# Substitutions in a minibinder against an RHS repeat-associated core domain protein

The target is an RHS repeat-associated core domain protein from Gammaproteobacteria.

Target sequence: MASSAANATHITYQGIDSKTGKPYIGYASMQGNKTGAEVLKYRYGGDYSRFAGGAPEVLYTGHGQAGKDTARGLEQLRFEQLGKLEGTANKQNPVGVGNARNKEYIAAADSHLEKQSLSKSTSGPLCNCKPTK

Starting binder: ESILERKVRQVAKAMGLSPEETKELREMVKEQFKVEKEDAEEILASGGKPTPYEAEAMEAAEEEEEE

All structures and binding outcomes here are computed predictions, not experimental measurements.

## Trial 1: E42→A and I43→K

Problem: In binder helix 2, E42 hydrogen-bonds to and rests against target N99 and Y105, while I43 grazes target Q92. What follows when they become alanine and lysine?

Solution: The predicted effect is negative, so the starting design remains the parent, the best design so far. A42 has no lasting contact, and K43 only brushes target Q92 and P94. Losing the glutamate's hydrogen bonds is a plausible cause, though the lysine may contribute.

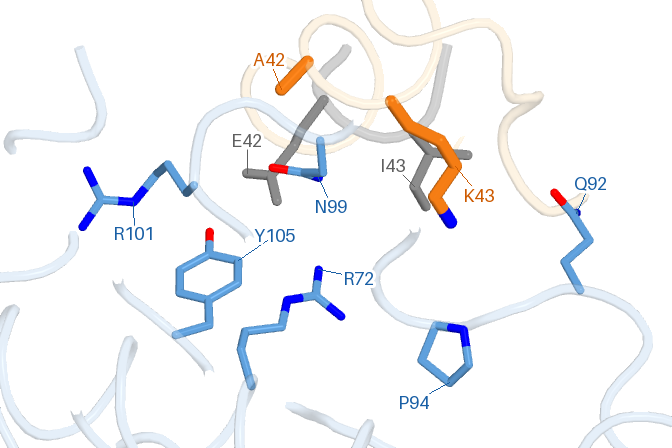
E42→A and I43→K near target N99, Y105 and Q92, with old side chains gray, new ones orange and target residues blue. These views use one predicted model apiece and draw its polar contacts as dashes; only those that persist from model to model count as bonds in the text.

## Trial 2: V11→I and I43→E

Problem: V11 in binder helix 1 lies against target Y42, and I43 skims target Q92. How does the design fare with a larger branched residue at 11 and an acid at 43?

Solution: The pair is predicted to impair binding and is dropped. I11 touches target Y42 and G45, while E43 forms a salt bridge with target R72 and hydrogen bonds to N99 and Y105. However, the binder shifts, and its M15, M28 and Q32 lose contacts with target Y42, Q31 and S29, respectively. Those losses may outweigh the gains.

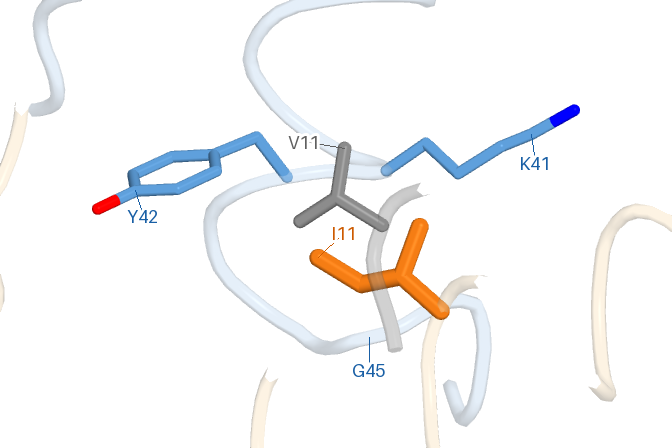
V11→I beside target K41, Y42 and G45.

## Trial 3: A14→S

Problem: A14 in binder helix 1 sits against target G45. What does adding a hydroxyl do?

Solution: Predicted binding is essentially unchanged, and the parent keeps alanine. S14 leans on target K41 instead, suggesting that either small side chain fits here.

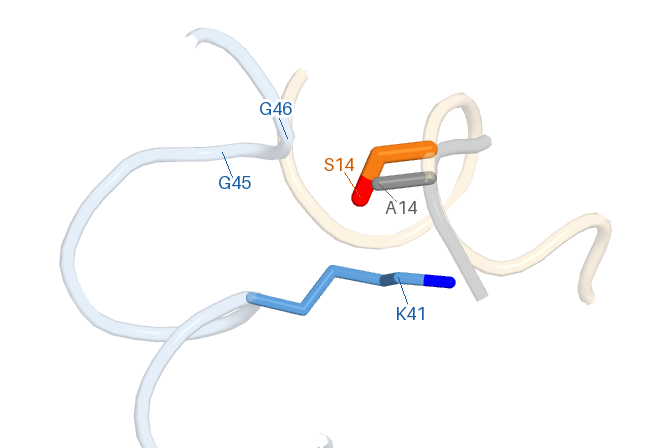
A14→S with target K41, G45 and G46.

## Trial 4: K49→S

Problem: K49, in the binder loop after helix 2, hydrogen-bonds to target Q92 through its own backbone. Does a change to serine matter?

Solution: This substitution is predicted to impair binding, so lysine stays. S49 hardly reaches target Q92, and binder E42 loses its bonds to target N99 and Y105, although binder E54 gains a salt bridge with target R72. Serine has the same backbone, so the lysine side chain may help position the loop.

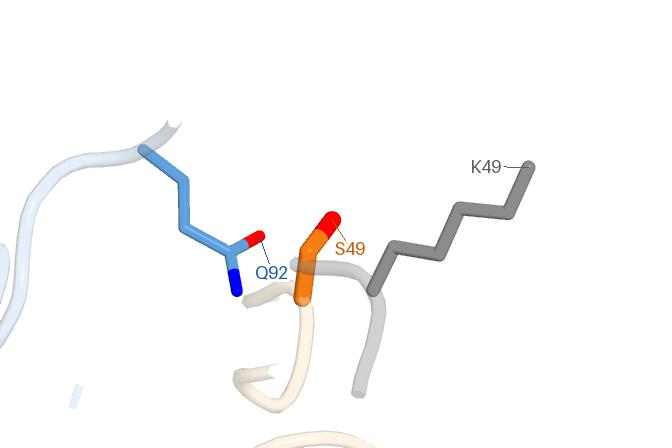
K49→S next to target Q92.

## Trial 5: K7→F and M28→Y

Problem: K7 in binder helix 1 lies along target Y42 and hydrogen-bonds to its backbone. M28 in helix 2 nestles against target M30, Q31 and Y42. What if both become aromatic?

Solution: The predicted effect is strongly negative, and the parent stands. The variant cannot be placed reliably on the target. Phenylalanine lacks lysine's hydrogen-bond donor, and tyrosine may fit poorly where flexible methionine sat; either could be responsible.

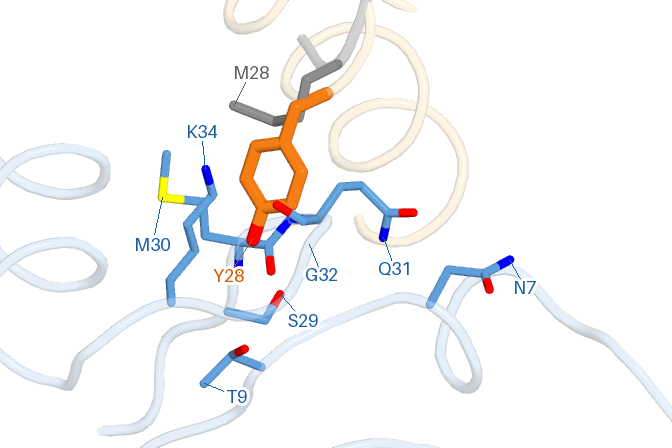
M28→Y overlaid on the parent's pose, near target S29, M30 and Q31.

## Trial 6: E31→L and D39→E

Problem: In binder helix 2, E31 rests on target Q31, and D39 forms a salt bridge with target K68. What comes of leucine at 31 and a longer acid at 39?

Solution: Together they are predicted to impair binding, and neither is kept. L31 only grazes target M1 and S3, while E39 pairs with target K68 and R101. The binder moves, and its E42 loses hold of target N99 and Y105, which may cost more than the added charge pairing returns.

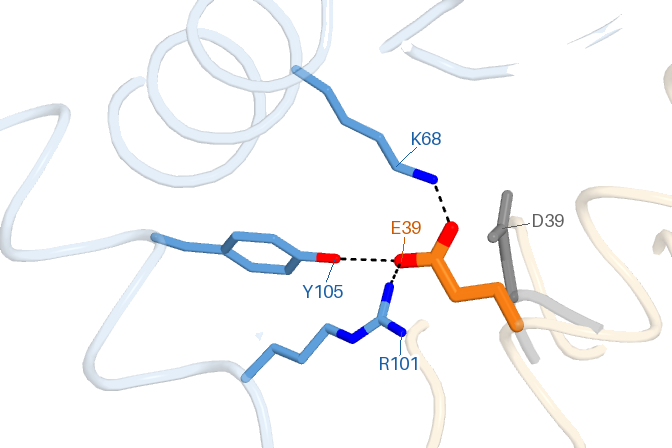
D39→E with target K68, R101 and Y105, the parent superimposed on the new pose.

## Trial 7: G48→Q and P50→I

Problem: In the binder loop, G48 makes only glancing contact with target Q92, and P50 has no persistent target partner. How do glutamine and isoleucine compare?

Solution: The predicted effect is positive, and this variant becomes the parent. Q48 lies against target Q92 and hydrogen-bonds to the backbone of N93 and G96, while binder E42 gains contact with target R101. I50 finds no steady partner. The amide's reach into the target loop probably helps, but replacing proline could also reshape the binder loop, so the credit belongs to the pair.

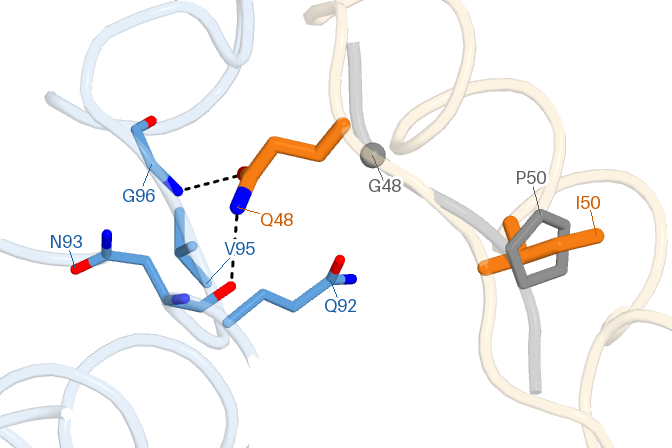
G48→Q and P50→I with target Q92, N93, V95 and G96.

## Trial 8: K49→F

Problem: Binder K49 still bonds through its backbone to target Q92. What happens with phenylalanine here?

Solution: It is predicted to impair binding severely and is discarded. No dependable bound arrangement emerges. Since serine also falls short, lysine's charge or flexible length may matter, though its backbone contact does not explain why.

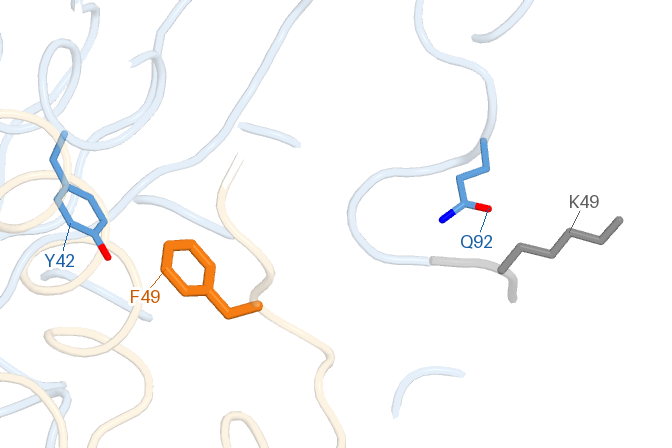
K49→F placed on the parent's pose, with target Y42 and Q92.

## Trial 9: Q32→K and S46→E

Problem: In binder helix 2, Q32 hydrogen-bonds to the backbone and side chains of target S29 and Q31, and also touches M30 and Y42. Binder S46 sits against target G98 and N99. What does making 32 basic and 46 acidic do?

Solution: The predicted effect is sharply negative, leaving the parent in place. The binder's position becomes uncertain. Lysine cannot both donate and accept hydrogen bonds as glutamine does, which may undo the network on the target strand; glutamate might also crowd the target loop.

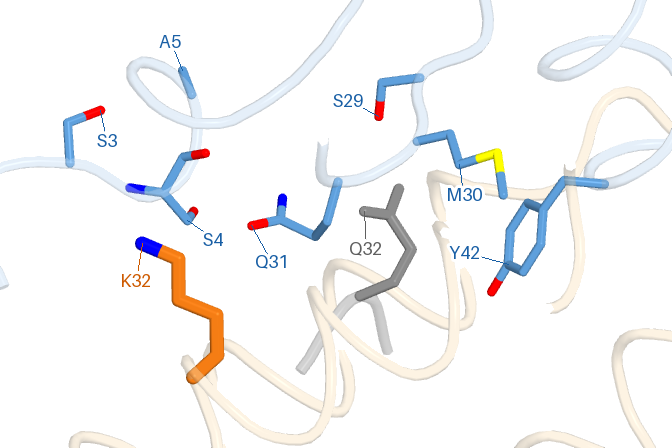
Q32→K modelled on the parent's pose, among target S29, M30, Q31 and Y42.

## Trial 10: E42→K and S46→I

Problem: Binder E42 bonds to target N99 and Y105 and touches R101, while binder S46 meets target G98 and N99. How do a charge reversal at 42 and isoleucine at 46 fare?

Solution: They are predicted to impair binding greatly and are not carried forward. No trustworthy complex is obtained. Lysine would face the like charges of target R72 and R101, a possible source of repulsion, but the added bulk at 46 cannot be ruled out.

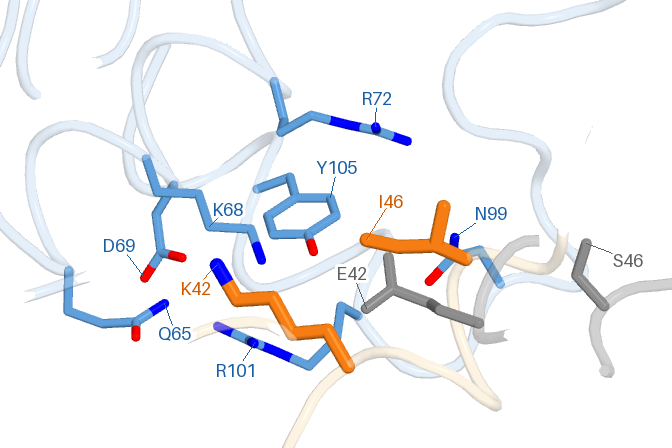
E42→K and S46→I set on the parent's pose, near target R72, N99, R101 and Y105.

## Trial 11: V11→S

Problem: Binder V11 offers a nonpolar surface to target Y42. What is the effect of a small polar replacement?

Solution: The predicted effect is roughly neutral, and valine is retained. S11 only skims target Y42; binder M15 loses contact with target E38, and binder Q32 loses a hydrogen bond to target Q31. Close packing at 11 appears dispensable.

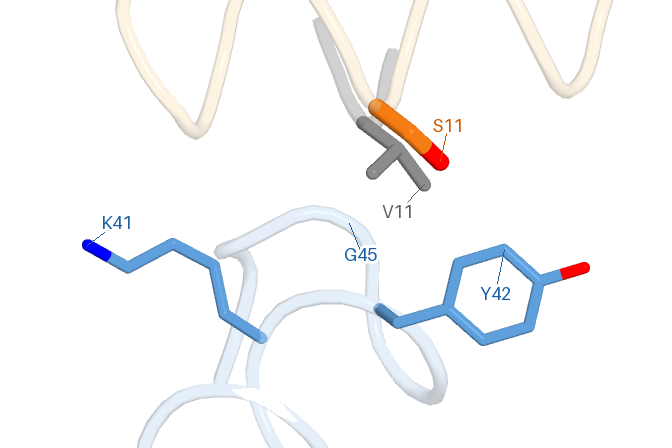
V11→S alongside target K41, Y42 and G45.

## Trial 12: E31→D

Problem: Binder E31 lies against target Q31. What if the acid is one methylene shorter?

Solution: A large negative effect is predicted, so glutamate stays. The variant has no reliable placement. Aspartate has less reach and is less favorable in helices, but the parent's modest contact does not account for so large a drop.

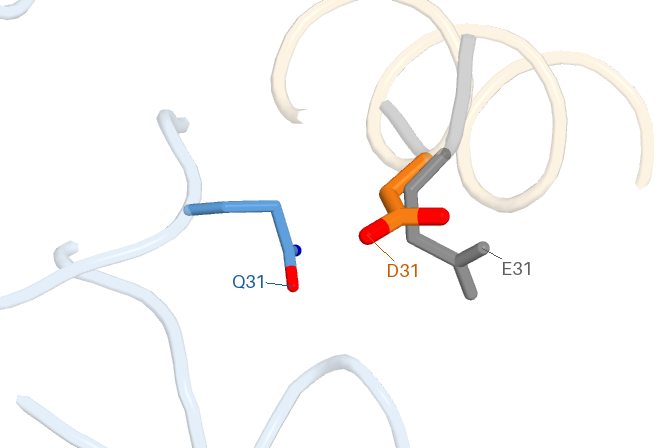
E31→D superimposed on the parent's pose, beside target Q31.

## Trial 13: V35→E

Problem: V35 in binder helix 2 touches target S4. How does a longer, charged glutamate fare?

Solution: This substitution is predicted to improve binding and joins Q48 and I50 in the new parent. E35 rests against target S4 and A5, hydrogen-bonds to the backbone of A5 and forms a salt bridge with K68. The carboxylate probably helps by engaging polar groups that valine cannot.

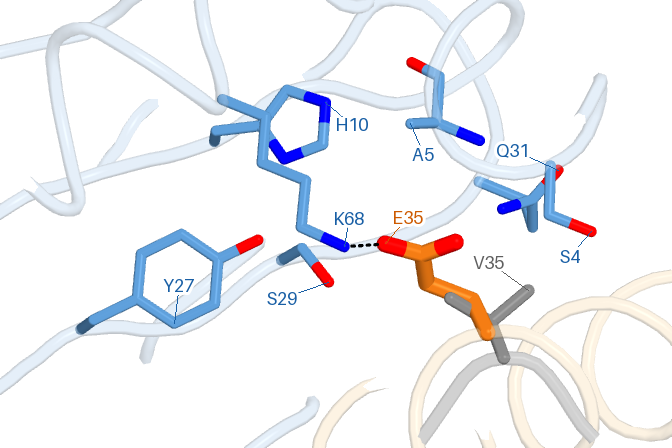
V35→E among target S4, A5, S29 and K68.

## Trial 14: E36→I

Problem: E36 in binder helix 2 only brushes target S29 and Y42. What does a hydrophobic isoleucine do here?

Solution: The predicted effect is strongly negative, and the parent is unchanged. I36 holds no steady contact. Binder E35 gains a hydrogen bond to target S29 but loses the one to A5, while binder V29 parts from target Y42 and binder Q48 loses its bond to target G96. E36 may help align the wider interface.

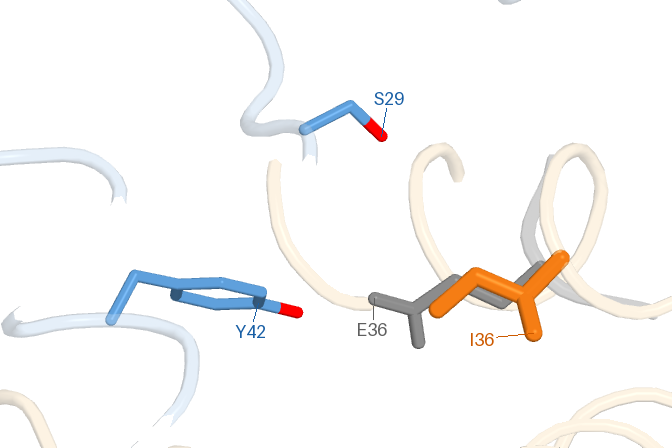
E36→I near target S29 and Y42.

## Trial 15: M15→L and Q48→R

Problem: M15 in binder helix 1 contacts target M30, K41 and Y42. Binder Q48 touches target Q92 and bonds to the backbone of N93 and G96. What results from leucine at 15 and arginine at 48?

Solution: The combination is predicted to impair binding and is set aside. L15 meets target E38 and K41 but no longer M30 or Y42. R48 stays against target Q92 without the backbone bonds, and binder E42 loses a salt bridge with target R72. A poorer fit at either site could explain the decline.

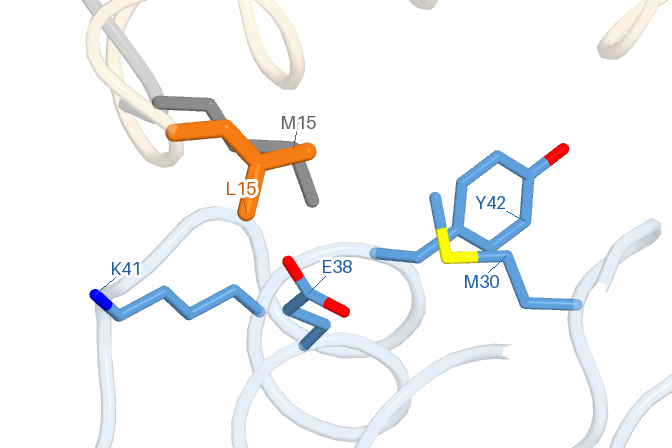
M15→L with target M30, E38, K41 and Y42.

## Trial 16: E36→S

Problem: Binder E36 lightly touches target S29 and Y42. How does small, polar serine compare?

Solution: Serine is predicted to impair binding heavily, so E36 remains. The variant settles into no convincing pose. Both isoleucine and serine fare badly, suggesting that glutamate's charge or length matters, although its direct contacts do not show how.

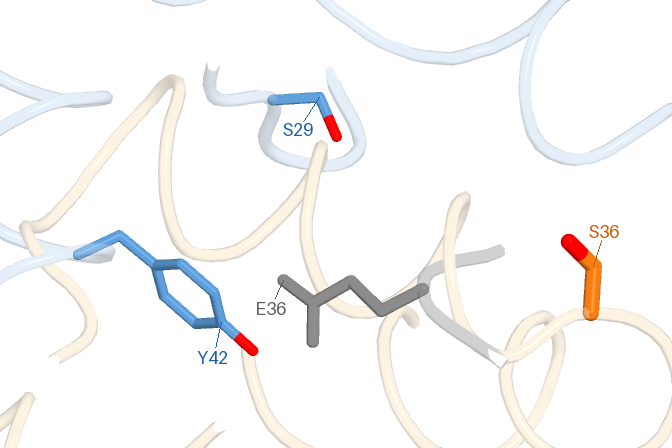
E36→S mapped onto the parent's pose, near target S29 and Y42.

## Trial 17: K7→E

Problem: Binder K7 rests on target Y42 and hydrogen-bonds to its backbone. What follows from reversing the charge?

Solution: The predicted effect is large and negative, and lysine is kept. The complex cannot be modelled with confidence. Like phenylalanine in trial 5, a glutamate side chain cannot donate a hydrogen bond to a backbone carbonyl, which may explain the loss.

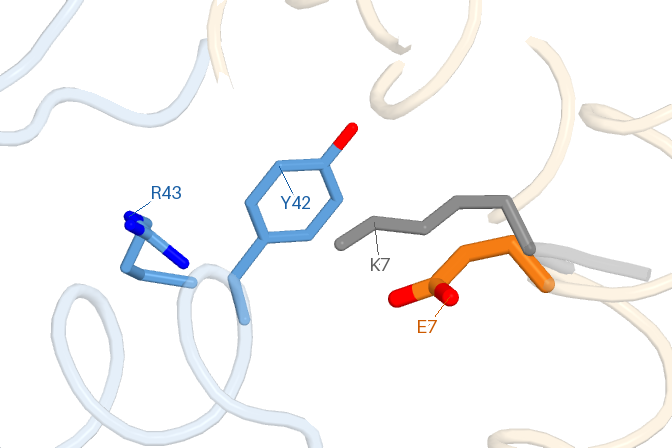
K7→E overlaid on the parent's pose, beside target Y42 and R43.

## The final design and what the target wants

The best design comes from trial 13 and carries V35→E, G48→Q and P50→I. It is predicted to bind far better than the start, with a confidently modelled interface.

Final binder: ESILERKVRQVAKAMGLSPEETKELREMVKEQFKEEKEDAEEILASGQKITPYEAEAMEAAEEEEEE

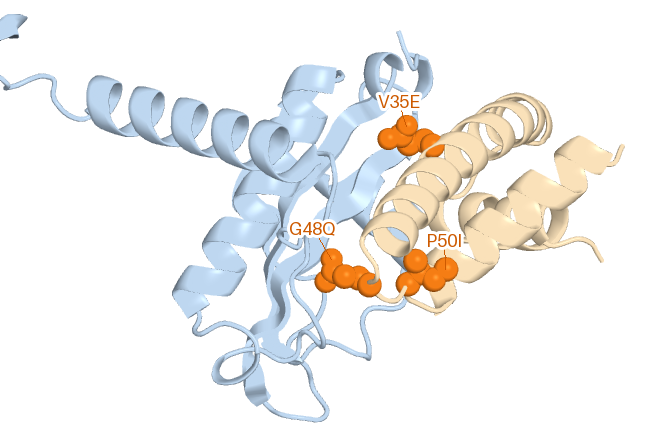
The final complex, with the target pale blue, the binder pale orange and side chains that differ from the start as orange spheres.

The predictions favor acids along binder helix 2: E35 and D39 pair with target K68, while E42 engages target R72, N99 and Y105. Glutamines suit exposed backbone, with binder Q32 bonding to target S29 and Q31, and binder Q48 to target N93 and G96. Around target Y42, the favored design has nonpolar M15, M28 and V29 and a hydrogen-bond donor in K7. Binder position 29 is untested, and the trials at 15, 28, 32, 39, 42, 46 and 48 all involve paired substitutions.

Binder positions 11 and 14 tolerate serine. The predictions argue against reversing the charge at 7 and probably at 42, shortening E31, or replacing E36 or K49, even though some of these side chains show little direct contact. They also disfavor variants that gain salt bridges while giving up established hydrogen bonds.